# Side-chain swaps in a minibinder against a Diversispora HMG box protein

The target was an HMG box domain-containing protein from Diversispora.

Target sequence: MSNFETLLANMNMNNIRLSPEIDEVLNFFNSKRPMRDHNRCHAFMIFRYSVAKECKRIGESNAILIGRATNHLWNTSTSQEKAEYSNLSQRIKSHYN

Starting binder sequence: NEFLRDTTAHLRELAQLLEAGIDDPDRLEDGAQQLKDVIDETDALLRDPAWRASVSPETIELARRLRDEGRRTVEEFRRRAAQ

Folding the sequences together gives this model.
């Protein structure tokens, strides 16, 4: 079983399907160096944050495996699940306006 | 080598996204960042004398090819993001 397959098997998907609290995401984004087109990347980047957080919880910090997991899990998410992240992105954008 | 096996699979998955016609700007920019992480980690191994001494010349050459493929793939993701 590959490291990637093991990672996916150990993840608790409820921690990803439930989008994070807005204050948590604001703290994370405020701690990062500015991204070039911030307004167009927020939904997927918030999703990546949730995936990375769950990976870290179970002891996986490898950026390559986290990136693979992010792609896989986003591709298999429902439209409703993706909409939760888009809505959160819009709330964050409104905060900075 | 487990890192190179995972990296090969990762590059293949990203290439498949391009072949499937991905055009979401958020996905394209993150894909470019994922590839940058791969390139940076592969470069770090190629510069590590202990790692180079621990692997075959064929493994070193595979790492170079994966890095080069990653660089070309970054350019394609960014080109599509600019559309």
């Amino acid at each position: 079983m590959s490291n990637f397959e093991t990672l996916l098997a150990n993840m608790n998907m409820n921690n990803i399907r439930l989008s994070p609290e807005i204050d948590e995401v604001l703290n994370f984004f405020n701690s990062k160096r500015p991204m070039r087109d911030h307004n167009r990347c927020h939904a997927f980047m918030i999703f990546r944050y949730s995936v990375a957080k769950e990976c870290k919880r179970i002891g996986e910090s490898n950026a390559i495996l986290i990136g693979r997991a992010t792609n896989h899990l986003w591709n298999t998410s429902t439209s409703q699940e993706k909409a939760e992240y888009s809505n959160l992105s819009q709330r964050i954008k409104s905060h900075y306006n | 080598n487990e890192f190179l096996r995972d990296t090969t699979a990762h590059l293949r998955e990203l290439a498949q996204l391009l072949e499937a016609g991905i055009d979401d700007p958020d996905r394209l920019e993150d894909g470019a960042q994922q590839l940058k992480d791969v390139i940076d980690e592969t470069d770090a191994l190629l510069r590590d004398p202990a790692w180079r001494a621990s692997v075959s010349p064929e493994t070193i050459e595979l790492a170079r090819r994966l890095r080069d493929e990653g660089r070309r793939t970054v350019e394609e993701f960014r080109r599509r993001a600019a559309q």

Every structure and binding effect described here was predicted, and none was measured.

## Thr7 to Ile

Thr7, on the binder's first helix, only grazed target Ile64. Swapping it for Ile increased predicted affinity greatly, and this mutant became the incumbent.

Ile7 packed against Ile64, probably because a larger, wholly nonpolar side chain covered that hydrophobic residue better. Elsewhere, binder Asp6 took over from Glu2 in hydrogen bonding to target Asn3, and binder Glu29 gained a salt bridge with target Arg40.

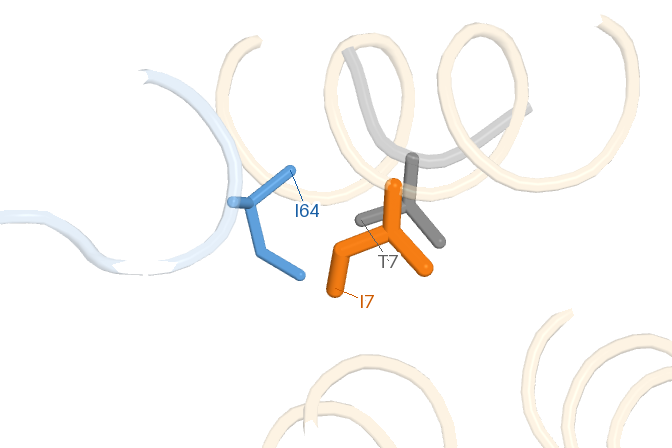
Thr7 to Ile beside target Ile64, with the old side chain in gray, the new one in orange and the target in blue. Throughout, dashed lines are the polar contacts of just the one model drawn; the text follows the consensus of the predictions, so the two can differ.

## Glu13 to Trp

Glu13, farther along the binder's first helix, formed a salt bridge with target Arg68. The Trp mutant was far inferior by the score and was dropped. It could not be placed reliably on the target, which might reflect the lost charge, the bulky ring or both.

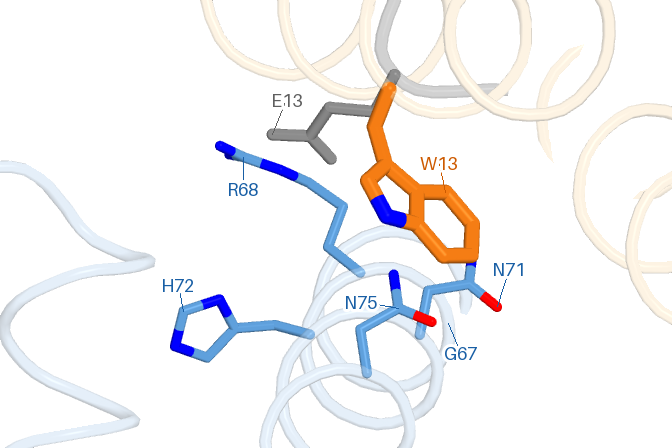
Glu13 to Trp, overlaid on the earlier pose near target Arg68, Asn71 and His72.

## Glu13 to Ala

This swap cut binder Glu13, the partner of target Arg68, back to a methyl group. Predicted affinity fell steeply, and no dependable binding mode emerged. Ala is small and comfortable in helices, so the missing salt bridge was a likelier cause than crowding.

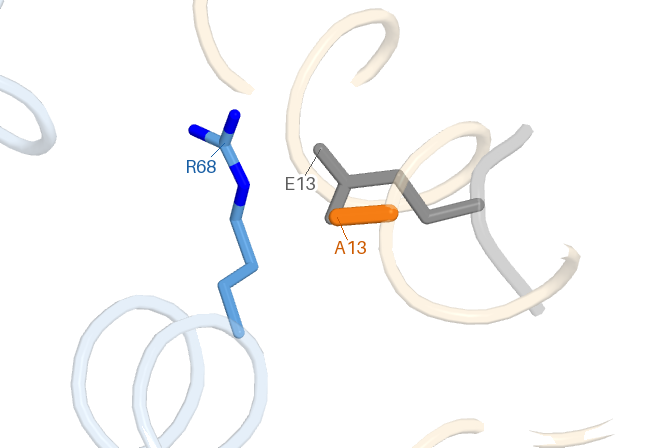
Glu13 to Ala, superimposed on the earlier pose beside target Arg68.

## Gln34 to Asp

On the binder's second helix, Gln34 lay against target Gly67 and hydrogen bonded to target Asn71. Asp here was predicted to destabilize the complex severely, and the binder's position became uncertain. Shorter and unable to donate a side-chain hydrogen bond, Asp may have failed to reproduce either contact.

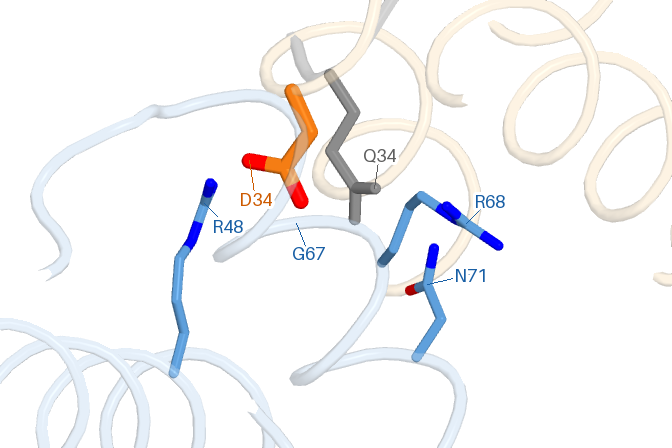
Gln34 to Asp, laid over the earlier pose near target Gly67 and Asn71.

## Ala9 to Phe

Ala9, on the binder's first helix, made only glancing contact with target Arg68. The Phe mutant was inferior to the incumbent by the score.

The ring did rest against Arg68, but binder Val38 lost its packing with target Ile64. One reading is that accommodating Phe shifted the binder and cost a more useful hydrophobic contact.

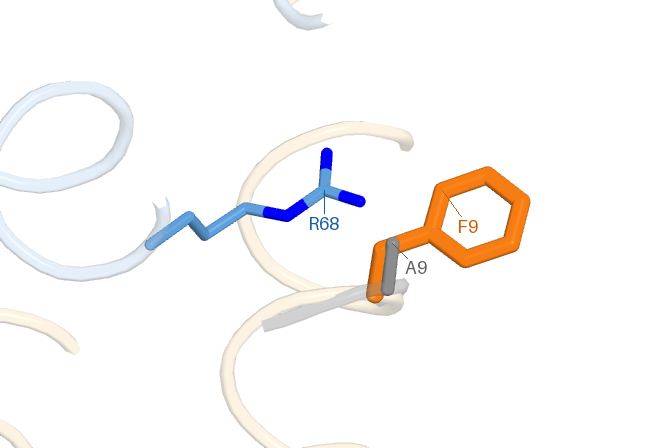
Ala9 to Phe next to target Arg68.

## Gln34 to Glu

Glu kept the shape with which binder Gln34 reached target Gly67 and Asn71, but replaced its amide with a carboxylate. Predicted affinity decreased sharply, and the model found no convincing pose. Length alone was apparently insufficient: the site seemed to need the amide's neutrality or its hydrogen bond donor.

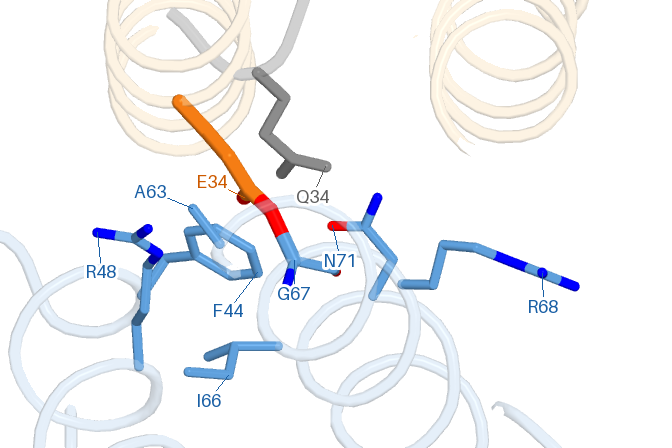
Gln34 to Glu among target Phe44, Arg48, Gly67 and Asn71.

## Glu13 to Asn

Binder Glu13, salt bridged to target Arg68, became a shorter, neutral amide. This mutant scored far below the incumbent and lacked a trustworthy pose. Taken with Trp and Ala, it suggested that the position needed a negative charge within reach of the arginine.

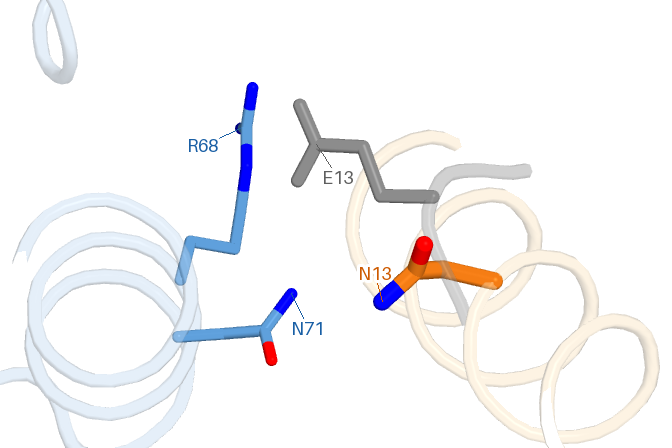
Glu13 to Asn with target Arg68 and Asn71.

## Asp26 to Gly and Asp30 to Glu

Both swaps fell on the binder's second helix. Asp26 touched and hydrogen bonded to target His42, while Asp30 lay against target Phe44 and paired with target Arg48. Together, the swaps were predicted to destabilize the complex greatly.

No reliable pose remained to inspect. Gly removes the side chain and tends to loosen helices, while Glu holds its charge farther out, so either could have been responsible.

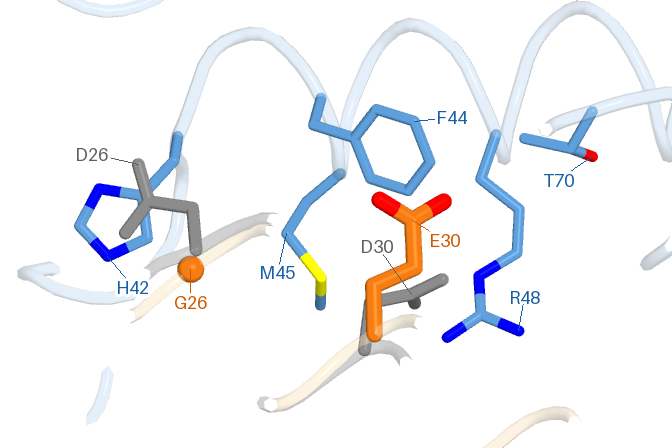
Asp26 to Gly and Asp30 to Glu, overlaid on the earlier pose near target His42, Phe44 and Arg48.

## Gln34 to Met

Met put a flexible, nonpolar chain where binder Gln34 had met target Gly67 and Asn71. By the score, the mutant was far inferior.

Met34 packed against target Phe44 and Gly67 but made no hydrogen bond to Asn71. Binder Arg27 lost its packing with target Phe44 and Trp74, and the hydrogen bond to target Asn3 passed from binder Asp6 back to Glu2. Binder Ala9 and Asp30 gained contacts with target Arg68 and Met45, respectively, but the added packing apparently could not repay the losses.

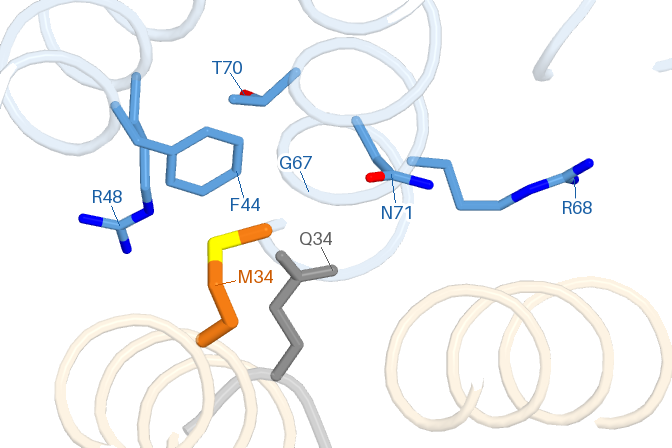
Gln34 to Met near target Phe44, Gly67 and Asn71.

## Gln34 to Ser

Here a small hydroxyl side chain replaced binder Gln34 opposite target Gly67 and Asn71. Predicted affinity dropped heavily, leaving the binding mode unresolved. Ser can donate and accept hydrogen bonds, but it was probably too short to reach Asn71.

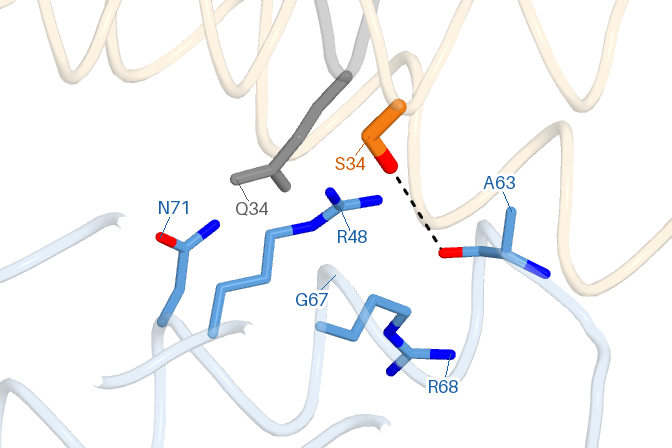
Gln34 to Ser facing target Gly67 and Asn71.

## Asp6 to Asn

On the binder's first helix, Asp6 hydrogen bonded to target Asn3, touched target Leu65 and formed a salt bridge with target Arg68. The Asn mutant was superior by the score and became the incumbent, carrying Ile7 with it.

Asn6 held only a hydrogen bond to Arg68. The contacts did not explain the gain, although the charge here seemed more dispensable than that of binder Glu13.

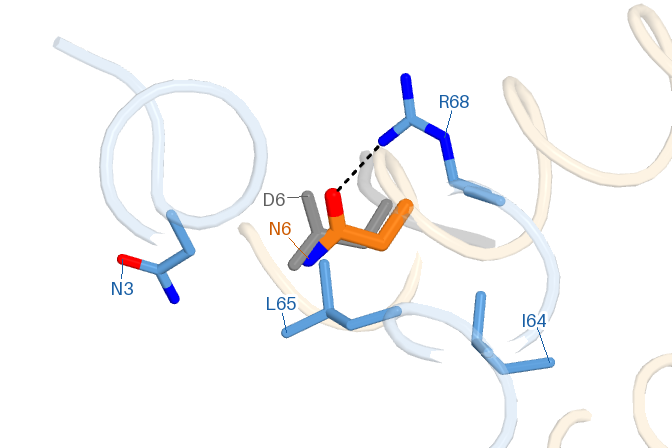
Asp6 to Asn with target Asn3, Leu65 and Arg68.

## Glu41 to Leu

Glu41, on the binder's second helix, leaned against target Ile64. Swapping it for Leu decreased predicted affinity by a wide margin, and the binder could not be confidently positioned. Leu would ordinarily suit an isoleucine neighbor, so that contact offered no explanation.

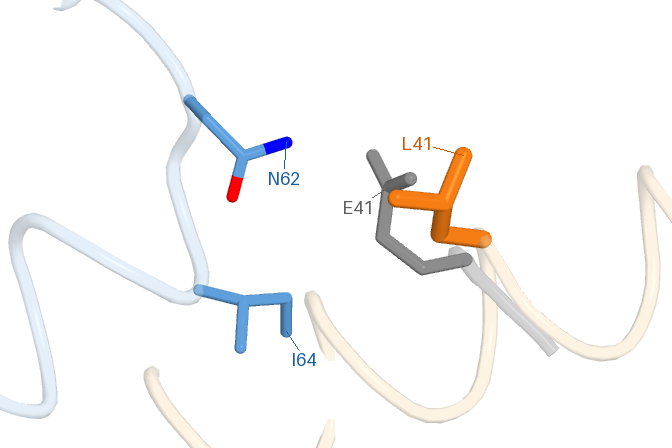
Glu41 to Leu, superimposed on the earlier pose near target Asn62 and Ile64.

## Glu2 to Ile and Arg27 to Lys

Binder Glu2, at the start of the first helix, touched target Asn3 and hydrogen bonded to its backbone. Binder Arg27, on the second, lay against target Phe44 and Trp74. The double mutant was far inferior by the score and had no credible pose.

Ile cannot make the side-chain hydrogen bond, and Lys lacks the flat guanidinium group that suits aromatic rings. Either loss might have mattered.

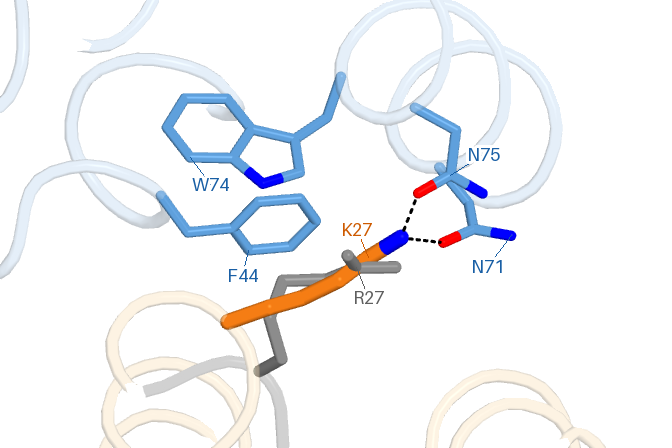
Arg27 to Lys near target Phe44, Trp74 and Asn75.

## Ile7 to Asn and Gln34 to Asn

In this incumbent, binder Ile7 just brushed target Ile64, and binder Gln34 hydrogen bonded to target Asn71. Placing Asn at both sites was predicted to destabilize the complex strongly, with no clear bound arrangement. One swap put a polar group beside a hydrophobic residue and the other shortened the amide's reach, but their effects could not be separated.

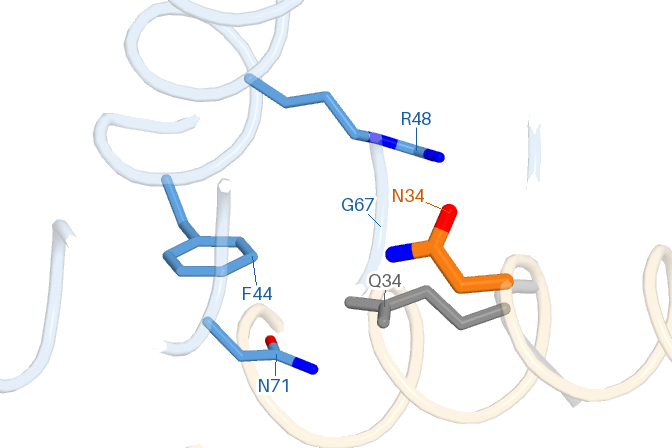
Gln34 to Asn, laid over the earlier pose near target Gly67 and Asn71.

## Asn6 to Asp and Leu17 to Ala

On the binder's first helix, Asn6 hydrogen bonded to target Arg68, and Leu17 scarcely reached target Asn75. With both swapped, predicted affinity decreased greatly and the pose was uncertain.

Asp6 had been compatible with a defined complex earlier, which cast suspicion on Ala17. Leu17 might have supported the binder's own fold, but that swap was never tested alone.

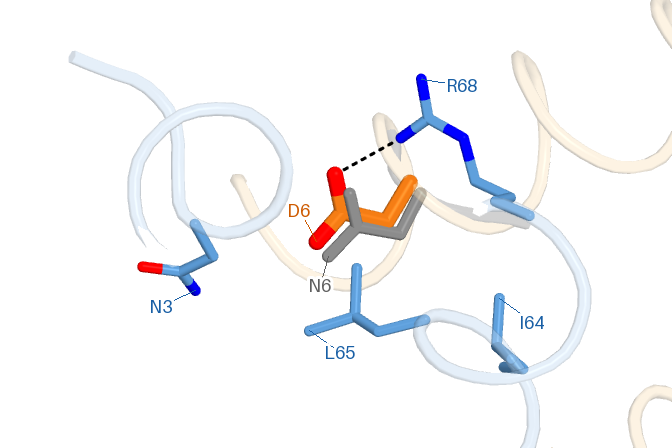
Asn6 to Asp beside target Asn3, Leu65 and Arg68.

## Gln34 to Thr

Binder Gln34, the hydrogen bond partner of target Asn71, was swapped for the short, branched Thr. The mutant scored far below the incumbent, and its placement was unreliable. As with Ser, the hydroxyl probably fell short, and branching near the backbone may also have strained the helix.

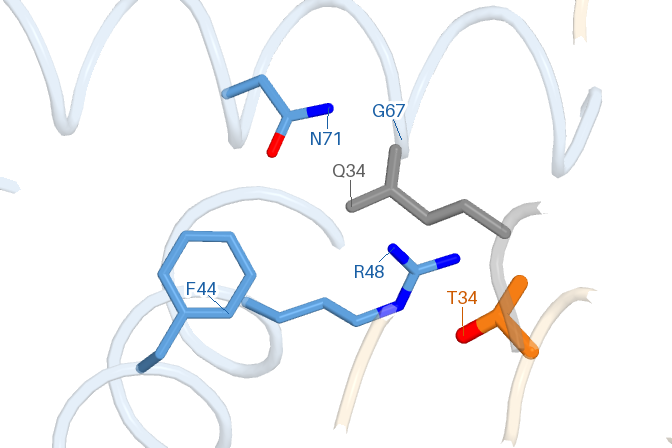
Gln34 to Thr with target Phe44, Gly67 and Asn71.

## Asp30 to Val

Binder Asp30 rested against target Phe44 and formed a salt bridge with target Arg48. Val was predicted to stabilize the complex, and it joined Asn6 and Ile7 in the incumbent.

Val30 packed against both Phe44 and Arg48. Binder Gln33 picked up a hydrogen bond to that arginine, and binder Asn6 gained contact with target Leu65. A compact nonpolar group probably suited the aromatic ring and the arginine's aliphatic stem, while Gln33 supplied a polar partner for the charged tip.

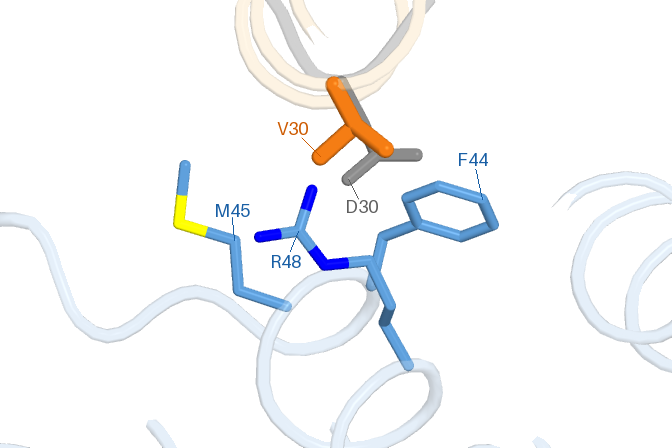
Asp30 to Val among target Phe44, Met45 and Arg48.

## Ala9 to Gly and Gln34 to Arg

Binder Ala9 lightly touched target Arg68, and binder Gln34 still hydrogen bonded to target Asn71. The double mutant was far inferior by the score, with no well-defined pose. Gly may have weakened the first helix, or Arg may have fitted poorly near target Arg48 and Arg68, given its size and positive charge.

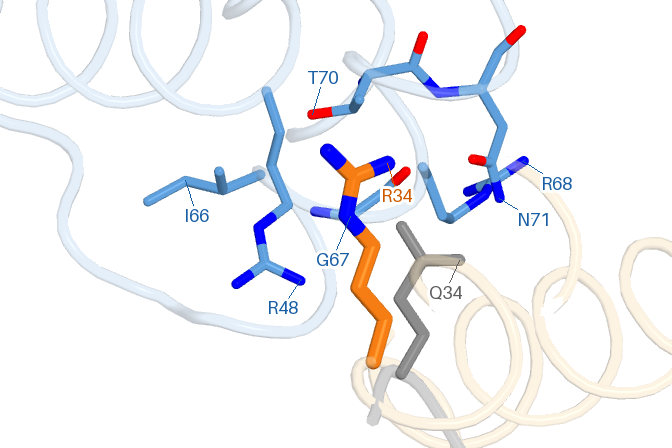
Gln34 to Arg, overlaid on the earlier pose near target Arg48, Arg68 and Asn71.

## Asn6 to Asp and Gln33 to Glu

Binder Asn6 touched target Leu65 and hydrogen bonded to target Arg68, while Gln33, on the binder's second helix, hydrogen bonded to target Arg48. Turning both amides into acids increased predicted affinity, and the mutant became the incumbent.

Both hydrogen bonds gave way to salt bridges. Asp6 also kept the Leu65 contact and hydrogen bonded to target Asn3, while binder Asp26 and Gln34 gained packing against target Met45 and Gly67, respectively. Glu33 plausibly restored the charge partner that Arg48 had lost with binder Asp30, although neither swap was isolated in this background.

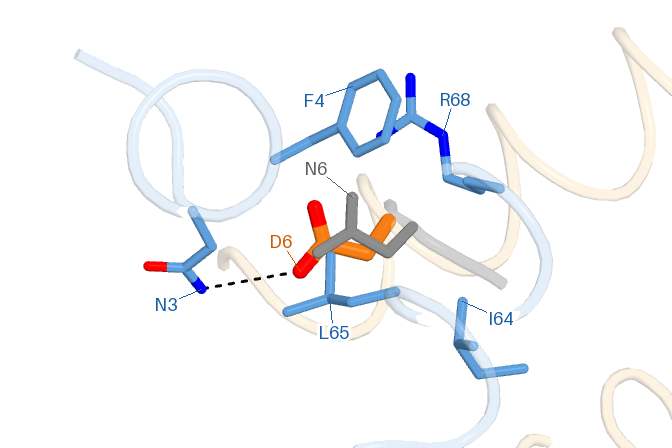
Asn6 to Asp near target Asn3, Phe4, Leu65 and Arg68.

## The design with Thr7 to Ile, Asp30 to Val and Gln33 to Glu

That mutant was the best overall, far superior to the start by the score and with a confidently predicted interface. Binder position 6 had returned to its original Asp, leaving three net swaps.

Final binder sequence: NEFLRDITAHLRELAQLLEAGIDDPDRLEVGAEQLKDVIDETDALLRDPAWRASVSPETIELARRLRDEGRRTVEEFRRRAAQ

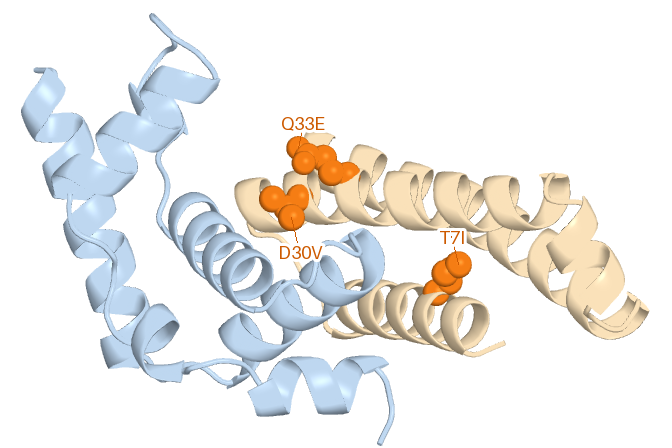
The whole final complex, with the target in pale blue, the binder in pale orange and the changed side chains as orange spheres.

## What this target wanted from a binder

On the binder's first helix, the predictions favored hydrophobic Ile7 against target Ile64, which binder Phe3 and His10 also covered, and acidic Glu13 opposite target Arg68. Binder position 6 accepted Asn or Asp, depending on the accompanying swaps.

On the second helix, they favored the long, neutral amide of Gln34 at target Gly67 and Asn71, and compact, nonpolar Val30 against target Phe44, Met45 and Arg48. The best design also paired binder Glu33 with Arg48 and retained binder Asp26 at target His42 and binder Arg27 at target Phe44 and Trp74, though these three were only changed in double mutants.

The predictions argued against replacing binder Glu13 or Gln34, and against Phe at position 9 or Leu at position 41. Nonpolar swaps were favored only at positions 7 and 30, and extra packing that displaced existing contacts, as with Phe9 and Met34, came with lower predicted affinity.